Edits to a nanobody designed against an HTH hxlR-type domain protein

The target was an HTH hxlR-type domain-containing protein from candidate division MSBL1.

Target sequence: MNEDKVVSAMDNLLCRKWTLRLLMNLQANSPRRFNEISNDLSGISSKTLSKRLKTLKAKSIIKRKSYSEIPPRVEYSLTEKGEKLIKSFDDVMKWAENWM

Starting nanobody, numbered sequentially along the chain: QVQLVESGGGSVQAGGSLRLSCAASGNTDSLKSYGWFRQAPGKEREGVAALSRVFLVPYYADSVKGRFTVSLDNAKNTVYLQMNSLKPEDTALYYCAAASKLSWRDLLKLELYDYWGQGTQVTVSA

A model of the two together, with the target as the first chain:
């Protein structure tokens, strides 16, 4: 039953505060570290950002990559699935630009 | 309609910091985004950083990511560019720009912007 999964993804992820802005940030500025995202999205708490990143990673919309450097570096970026998701908003945004 | 006035430019040694300000006046409620652009001698004007007023998402050129921060004080209609870890390659005339139409991608494209300031010079010595 994929319909329940689609509705759940909309309600619990895509329509939640910060999700679209987080995806926009990664589309525009990837790769990004946690603190860079936190600074870019002024007003987001660390708890909320962590939760959004966990959910997006669990849905394979973003990826987290850890580099074995000194000091260690952790970066976030969009997956192919995430790139296709954010691109699907192009038509919605063009509609909003013309009609809102 | 809209006027943009930049300030804060100057000379600094490599590794230093500067903060640019751009005060917007006139019909500022119509503005949807602010951008910072720069032009070095003999080069084309390029986008540096931008901020959507609607989505509150910053956009950065690869060359400045991690070093520059764009921010907005809506109450003062003033956009800022904090420039840290400056390099001689950052030497340029820096322009503030503003756009009245909504955009959510490509905020570093010159064609988006309707209003431009006169620019402020930033010089970074080795």
């Amino acid at each position: 039953m994929n319909e329940d999964k689609v509705v759940s993804a909309m309600d619990n992820l895509l329509c939640r505060k910060w999700t679209l802005r987080l995806l926009m940030n990664l589309q525009a500025n990837s790769p990004r570290r946690f603190n860079e995202i936190s600074n870019d999205l002024s007003g987001i708490s660390s708890k909320t950002l962590s939760k959004r990143l966990k959910t997006l990673k669990a849905k394979s919309i973003i990826k987290r990559k850890s580099y074995s450097e000194i000091p260690p570096r952790v970066e976030y970026s969009l997956t192919e699935k995430g790139e296709k998701l954010i691109k699907s908003f192009d038509d919605v945004m063009k509609w909003a630009e013309n009609w809102m | 309609q809209v006027q943009l006035v930049e300030s804060g430019g100057g000379s600094v040694q490599a590794g230093g910091s500067l903060r640019l300000s751009c005060a917007a006046s006139g019909n500022t409620d119509s503005l949807k985004s602010y951008g910072w652009f720069r032009q070095a001698p003999g080069k084309e004007r390029e986008g540096v950083a931008a901020l959507s007023r609607v989505f509150l998402v910053p956009y950065y050129a690869d060359s400045v990511k991690g070093r520059f921060t764009v921010s907005l004080d809506n109450a003062k209609n003033t956009v800022y560019l904090q420039m840290n870890s400056l390099k001689p390659e950052d030497t340029a005339l820096y322009y503030c720009a503003a756009a009245s139409k909504l955009s959510w991608r490509d905020l570093l494209k010159l064609e988006l912007y309707d209003y431009w300031g006169q620019g402020t010079q930033v010089t970074v010595s080795a």

All structures and outcomes were computational predictions, and none was confirmed by experiment.

The first candidate carried binder edits L56T, Y59G and K101P, and in predicted binding it was a large step backward from the starting design. In CDR2, L56 had formed a backbone hydrogen bond with target R21, and Y59 had rested against target A28, a contact that glycine has no side chain to make. The candidate could not be placed reliably on the target, so the start remained the working design.

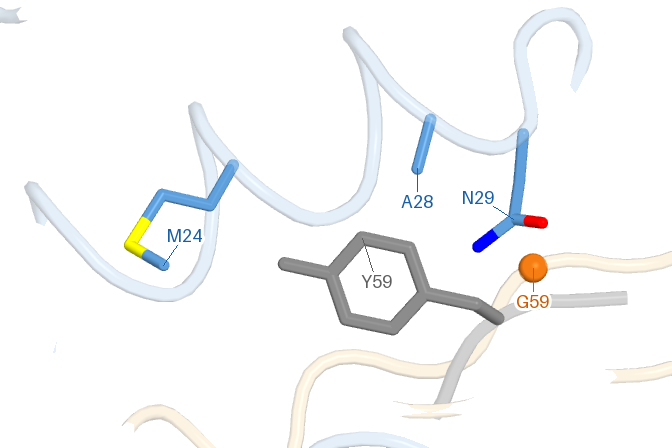
Y59G near target M24, A28 and N29, with the old side chain in gray, the new in orange and target residues in blue. These views use one predicted model apiece and draw its polar contacts as dashes; the text goes by what most predictions agree on, which may be fewer bonds.

S33N, P58A and K109Q gave a likely poorer binder than the working design. Only P58 had made steady contact, lying against target D40 and hydrogen bonding through its backbone to target N29. Alanine may have loosened CDR2, but the model settled on no binding position.

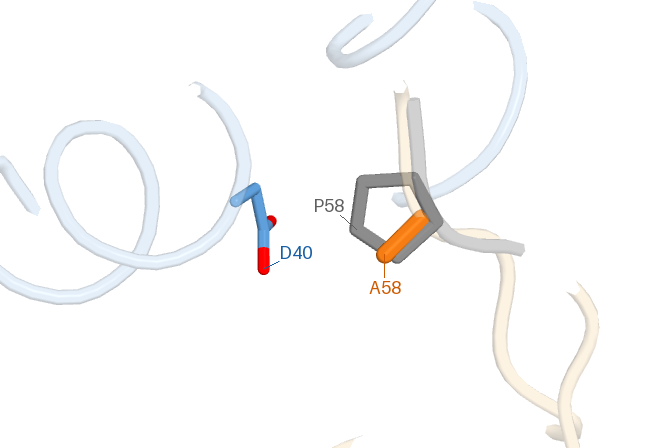
P58A beside target D40.

The predicted outcome of L56I, K101R and L102H was a large loss of target engagement. In CDR3, L102 had leaned on target E97, which K101 only grazed. The first two edits were chemically mild, and without a dependable model of the complex the cause stayed unclear.

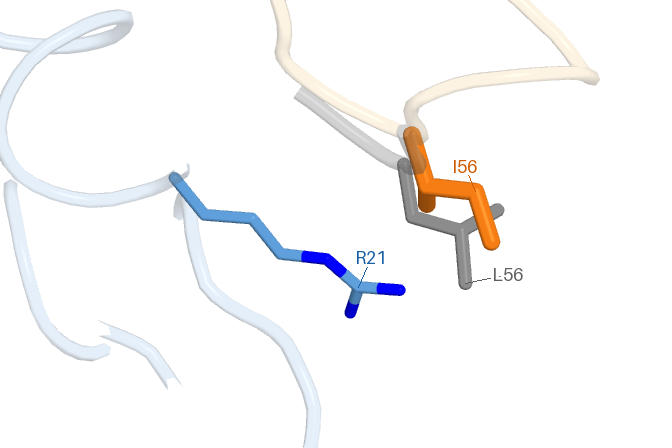
L56I beside target R21.

In predicted binding, L56E, P58A and L110E fell far behind the working design. E56 might have paired with target R21, but it also added negative charge to a loop bordering acidic target D40. Binder L110 had made no steady contact, and the new arrangement was too uncertain to interpret.

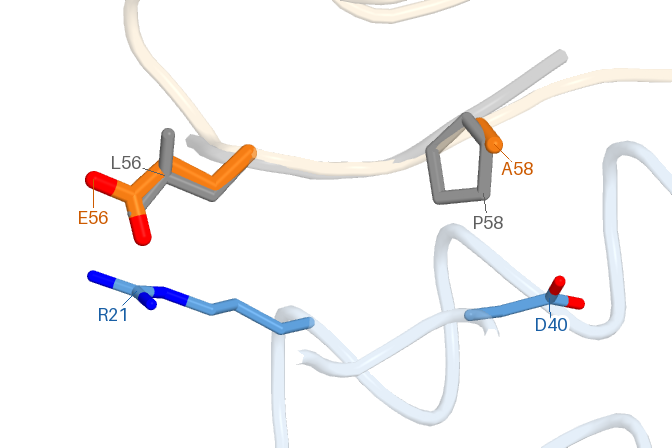
P58A and L56E with target R21 and D40.

P58Y, K101N and L102G produced a likely weaker binder. They put a bulky ring where proline had met target D40 and removed the side chain that had lain against target E97. Either could have mattered, as no clear binding mode emerged.

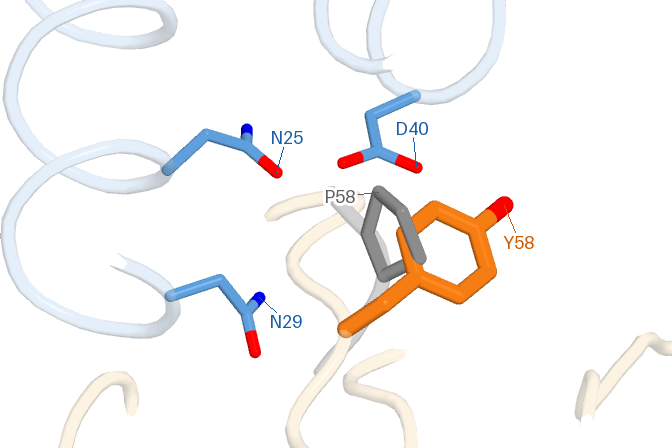
P58Y with target N25, N29 and D40.

For F55W, V57M and L110Q, the modelled outcome was improved engagement. W55 kept the phenylalanine's contacts with target M24 and M93 and reached target A96, although the backbone hydrogen bond to target R21 disappeared. M57 lay against target M24 and N25 but lacked the valine's contact with R21, while position 110 stayed out of steady contact.

Elsewhere, binder Y60 met target R32, and binder W104 gained a backbone hydrogen bond to target E97. The larger ring at 55 plausibly covered the methionine-rich surface better, though no edit was tested alone. All three were carried forward in the working design.

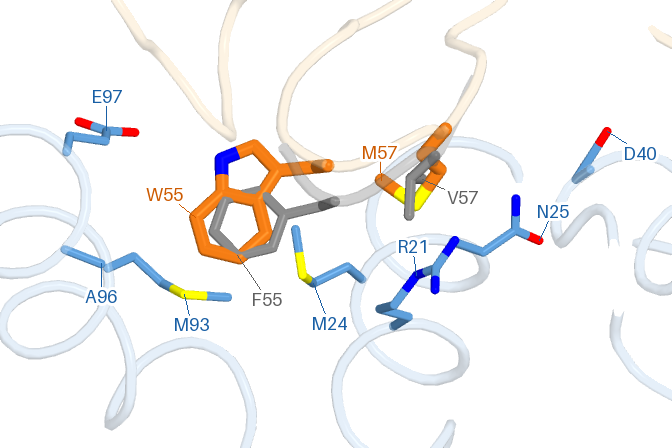
F55W and V57M with target R21, M24, N25, D40, M93, A96 and E97.

In computed binding, P58I, S103R and R105I were a major setback. R105 in CDR3 had formed a salt bridge with target D90, which isoleucine cannot do, whereas S103 had only brushed target E97. The lost charge pair was one possible cause, alongside the loss of proline, but the complex was not modelled convincingly.

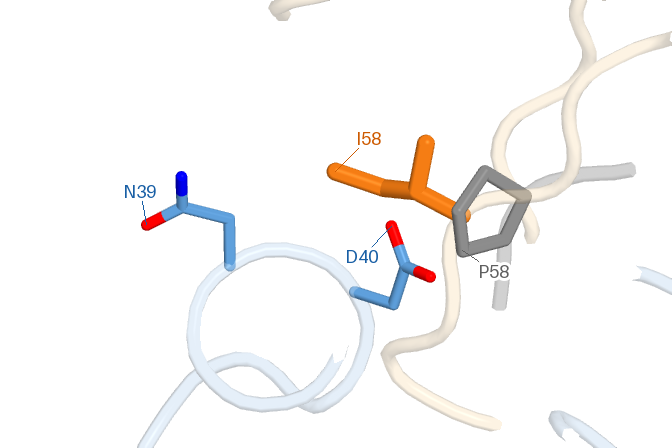
P58I with target N39 and D40.

L56Y, Y59F and R105A made for a likely much poorer binder. L56 now had only marginal contact with target R21 and D40, and F59 preserved the kind of ring that had rested on target A28. Alanine at 105 removed the charge facing target D90, the most evident chemical cost, though no reliable structure supported that reading.

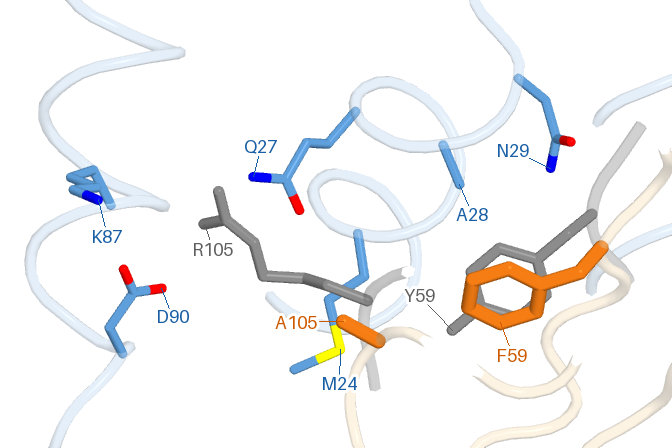
Y59F and R105A with target M24, Q27, A28, N29, K87 and D90.

The expected outcome of M57Q, P58A and S103Y was a steep loss of engagement. Glutamine put a polar amide where methionine had offered a nonpolar chain to target M24 and N25, and the neighboring proline was again removed. CDR2 may have fitted less well, but its placement remained unresolved.

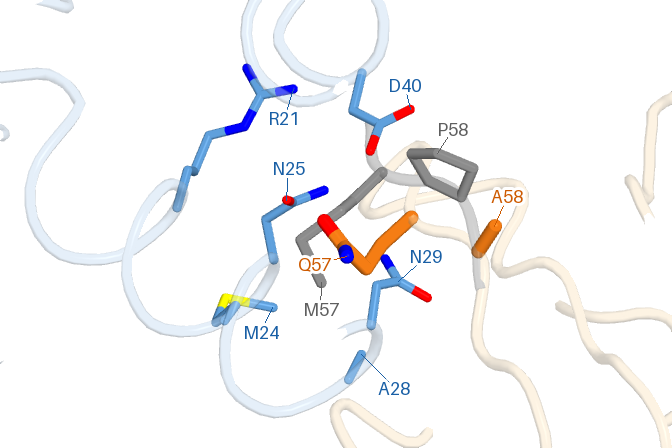
M57Q and P58A with target R21, M24, N25, A28, N29 and D40.

In predicted binding, S100T, D106N and K109P were an improvement over the working design. None of these CDR3 positions touched the target steadily before or after, but binder R105 gained a backbone hydrogen bond to target Q27. The effect was presumably indirect, perhaps through the shape of the loop. All three edits joined the working design.

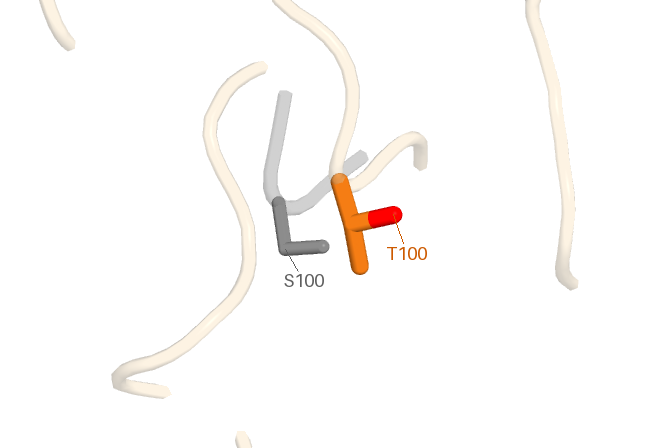
S100T, with no target residue close enough to be drawn.

L102N and S103D yielded a likely better binder. Leucine had simply leaned on target E97, whereas N102 hydrogen bonded to it, and an amide donor is a natural partner for a carboxylate. D103, like the serine, hardly reached E97. The new bond was a plausible source of the gain, although the pair was not separated, and both edits were kept in the working design.

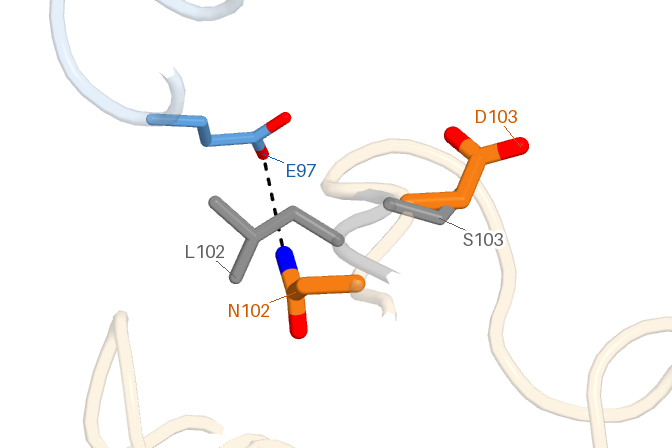
L102N and S103D beside target E97.

The predicted outcome of V54R, W104T and R105S was a severe loss. V54 had been peripheral, but W104 had contacted target M24, I86, D90, M93 and E97 and hydrogen bonded to both acidic residues. Threonine could hardly span that surface, and serine could not replace the salt bridge to D90. The candidate found no consistent position on the target.

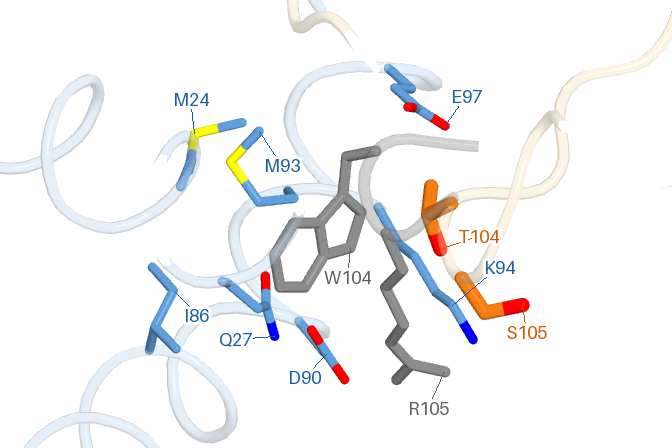
W104T and R105S with target M24, Q27, I86, D90, M93, K94 and E97.

In modelled binding, W55Y, D103Y and R105N were a long step backward. In the working design, W55 hydrogen bonded to target E97 as well as covering target M24, M93 and A96. Tyrosine offered a smaller ring system, and asparagine removed the charge opposite target D90, but the resulting contacts could not be established.

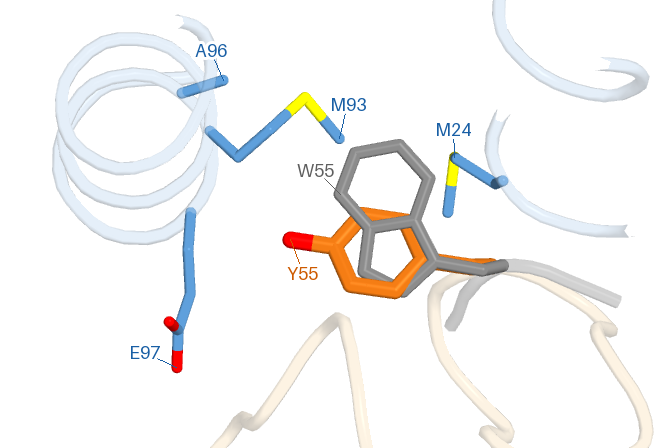
W55Y with target M24, M93, A96 and E97.

V54H and W104K gave a likely far weaker binder, with no trustworthy bound structure. Because V54 had scarcely touched target E97, the tryptophan was the more probable cause. Lysine could in principle pair with target D90 or E97, but it offered no broad face for target M24, I86 and M93.

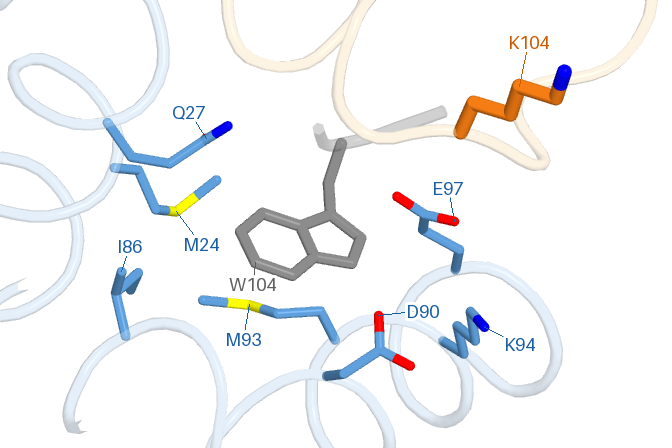
W104K, laid onto the earlier design's pose, with target M24, Q27, I86, D90, M93, K94 and E97.

For P58V, N102L and W104H, the computed outcome was a large loss of engagement. V58 retained the proline's contacts with target N29 and D40, while L102 gave up the hydrogen bond to target E97. H104 hydrogen bonded to target D90 and E97 and touched target M93 and K94, but no longer reached target M24 or I86. Binder R105 also lost its bonds to target Q27 and D90. Polar contacts at 104 were apparently not enough to hold this part of the interface.

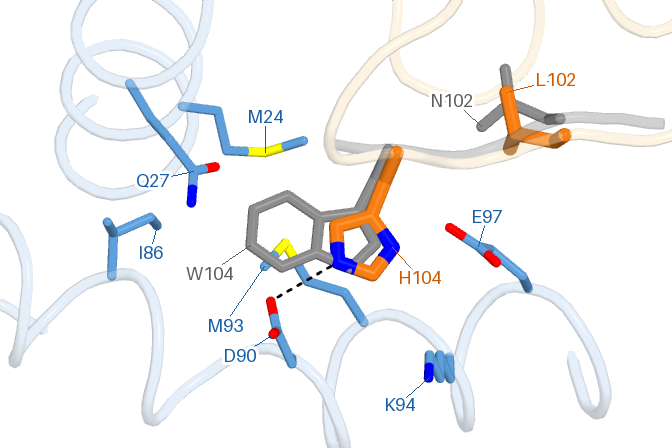
W104H and N102L with target M24, Q27, I86, D90, M93, K94 and E97.

In predicted binding, Y59D, N102Y and R105K dropped well below the working design. Aspartate replaced the ring on target A28, and tyrosine replaced the compact amide bonded to target E97. Lysine preserved the charge facing target D90, so that charge alone did not sustain this combination. No dependable complex was obtained.

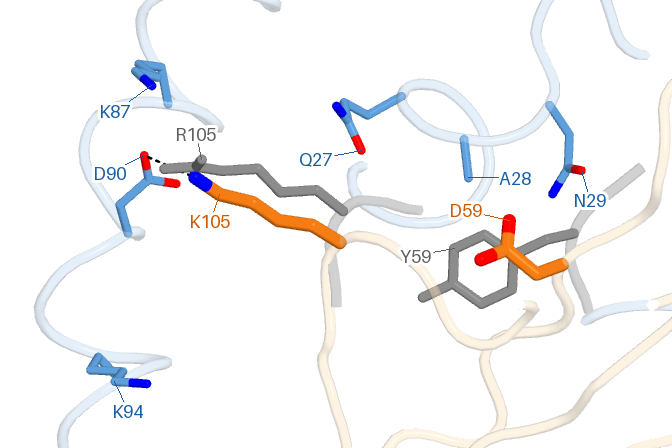
R105K and Y59D with target Q27, A28, N29, K87, D90 and K94.

W55Y, N102H and R105H resulted in a likely much poorer binder. Y55 and H102 both still hydrogen bonded to target E97, but Y55 missed target A96. H105 kept the backbone bond to target Q27 and made a hydrogen bond to target D90 in place of the salt bridge. Binder W104 lost its hydrogen bonds to D90 and E97, and binder M57 lost a contact with target R21 present in the working design. Several modest losses may have added up.

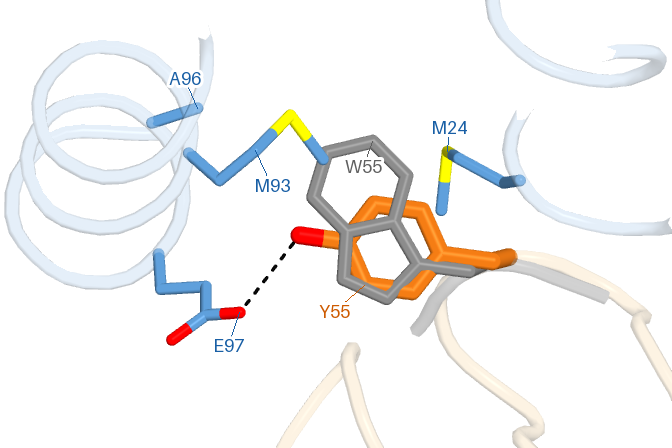
W55Y with target M24, M93, A96 and E97.

The expected outcome of W55F, M57V and W104Y was a heavy loss. F55 lost target A96 and the hydrogen bond to target E97, and V57 kept only target M24, giving up R21 and N25. Y104 preserved the hydrogen bonds to target D90 and E97 but no longer lay against target I86 or E97. New contacts from binder N102 to target E97 and binder R105 to target Q27 did not compensate, suggesting that the three smaller side chains covered too little surface.

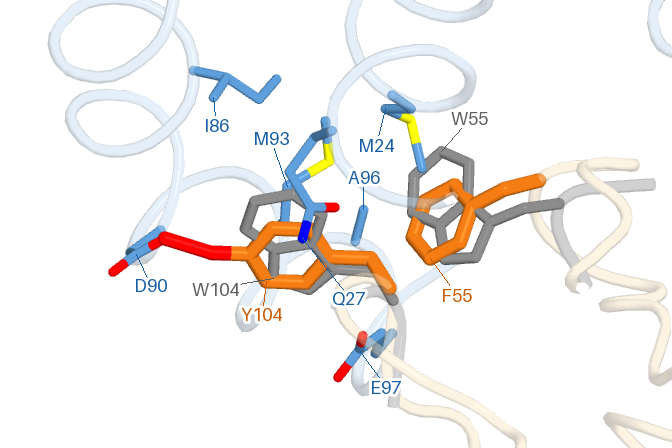
W104Y and W55F with target M24, Q27, I86, D90, M93, A96 and E97.

The best design overall therefore carried F55W, V57M, S100T, L102N, S103D, D106N, K109P and L110Q. It was predicted to bind far better than the start, with a confidently modelled interface.

Final sequence: QVQLVESGGGSVQAGGSLRLSCAASGNTDSLKSYGWFRQAPGKEREGVAALSRVWLMPYYADSVKGRFTVSLDNAKNTVYLQMNSLKPEDTALYYCAAATKNDWRNLLPQELYDYWGQGTQVTVSA

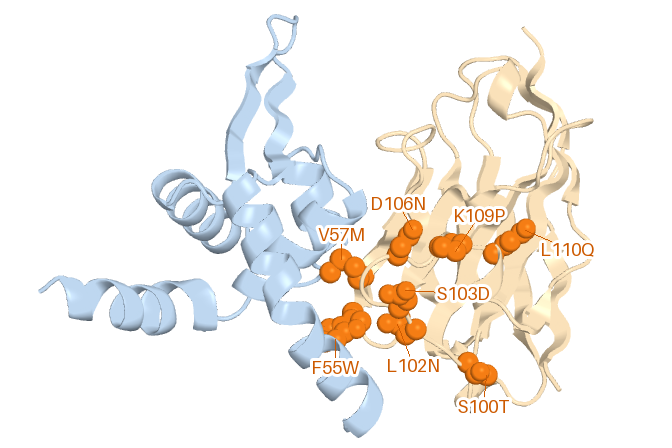
The final complex, with the target in pale blue, the binder in pale orange and side chains that differ from the start as orange spheres.

The predictions favored tryptophans at binder positions 55 and 104, covering the helical surface around target M24 and M93, extending to target A96 and I86 respectively, and hydrogen bonding to the nearby acids. They also favored a long nonpolar side chain at 57 across target R21, M24 and N25, a small amide at 102 for target E97, and arginine at 105 for target D90, despite the like charge of nearby target K94. Binder P58, Y59, Y60 and K65 completed the modelled interface around target A28, N29, S30, R32 and D40.

The predictions argued against shrinking either tryptophan or replacing L56, P58, Y59 or R105, since every candidate that did so fared worse. Edits always came in groups, so these preferences remained inferences, and the predicted gain from CDR3 positions without steady target contact suggested that the loop's supporting residues also mattered.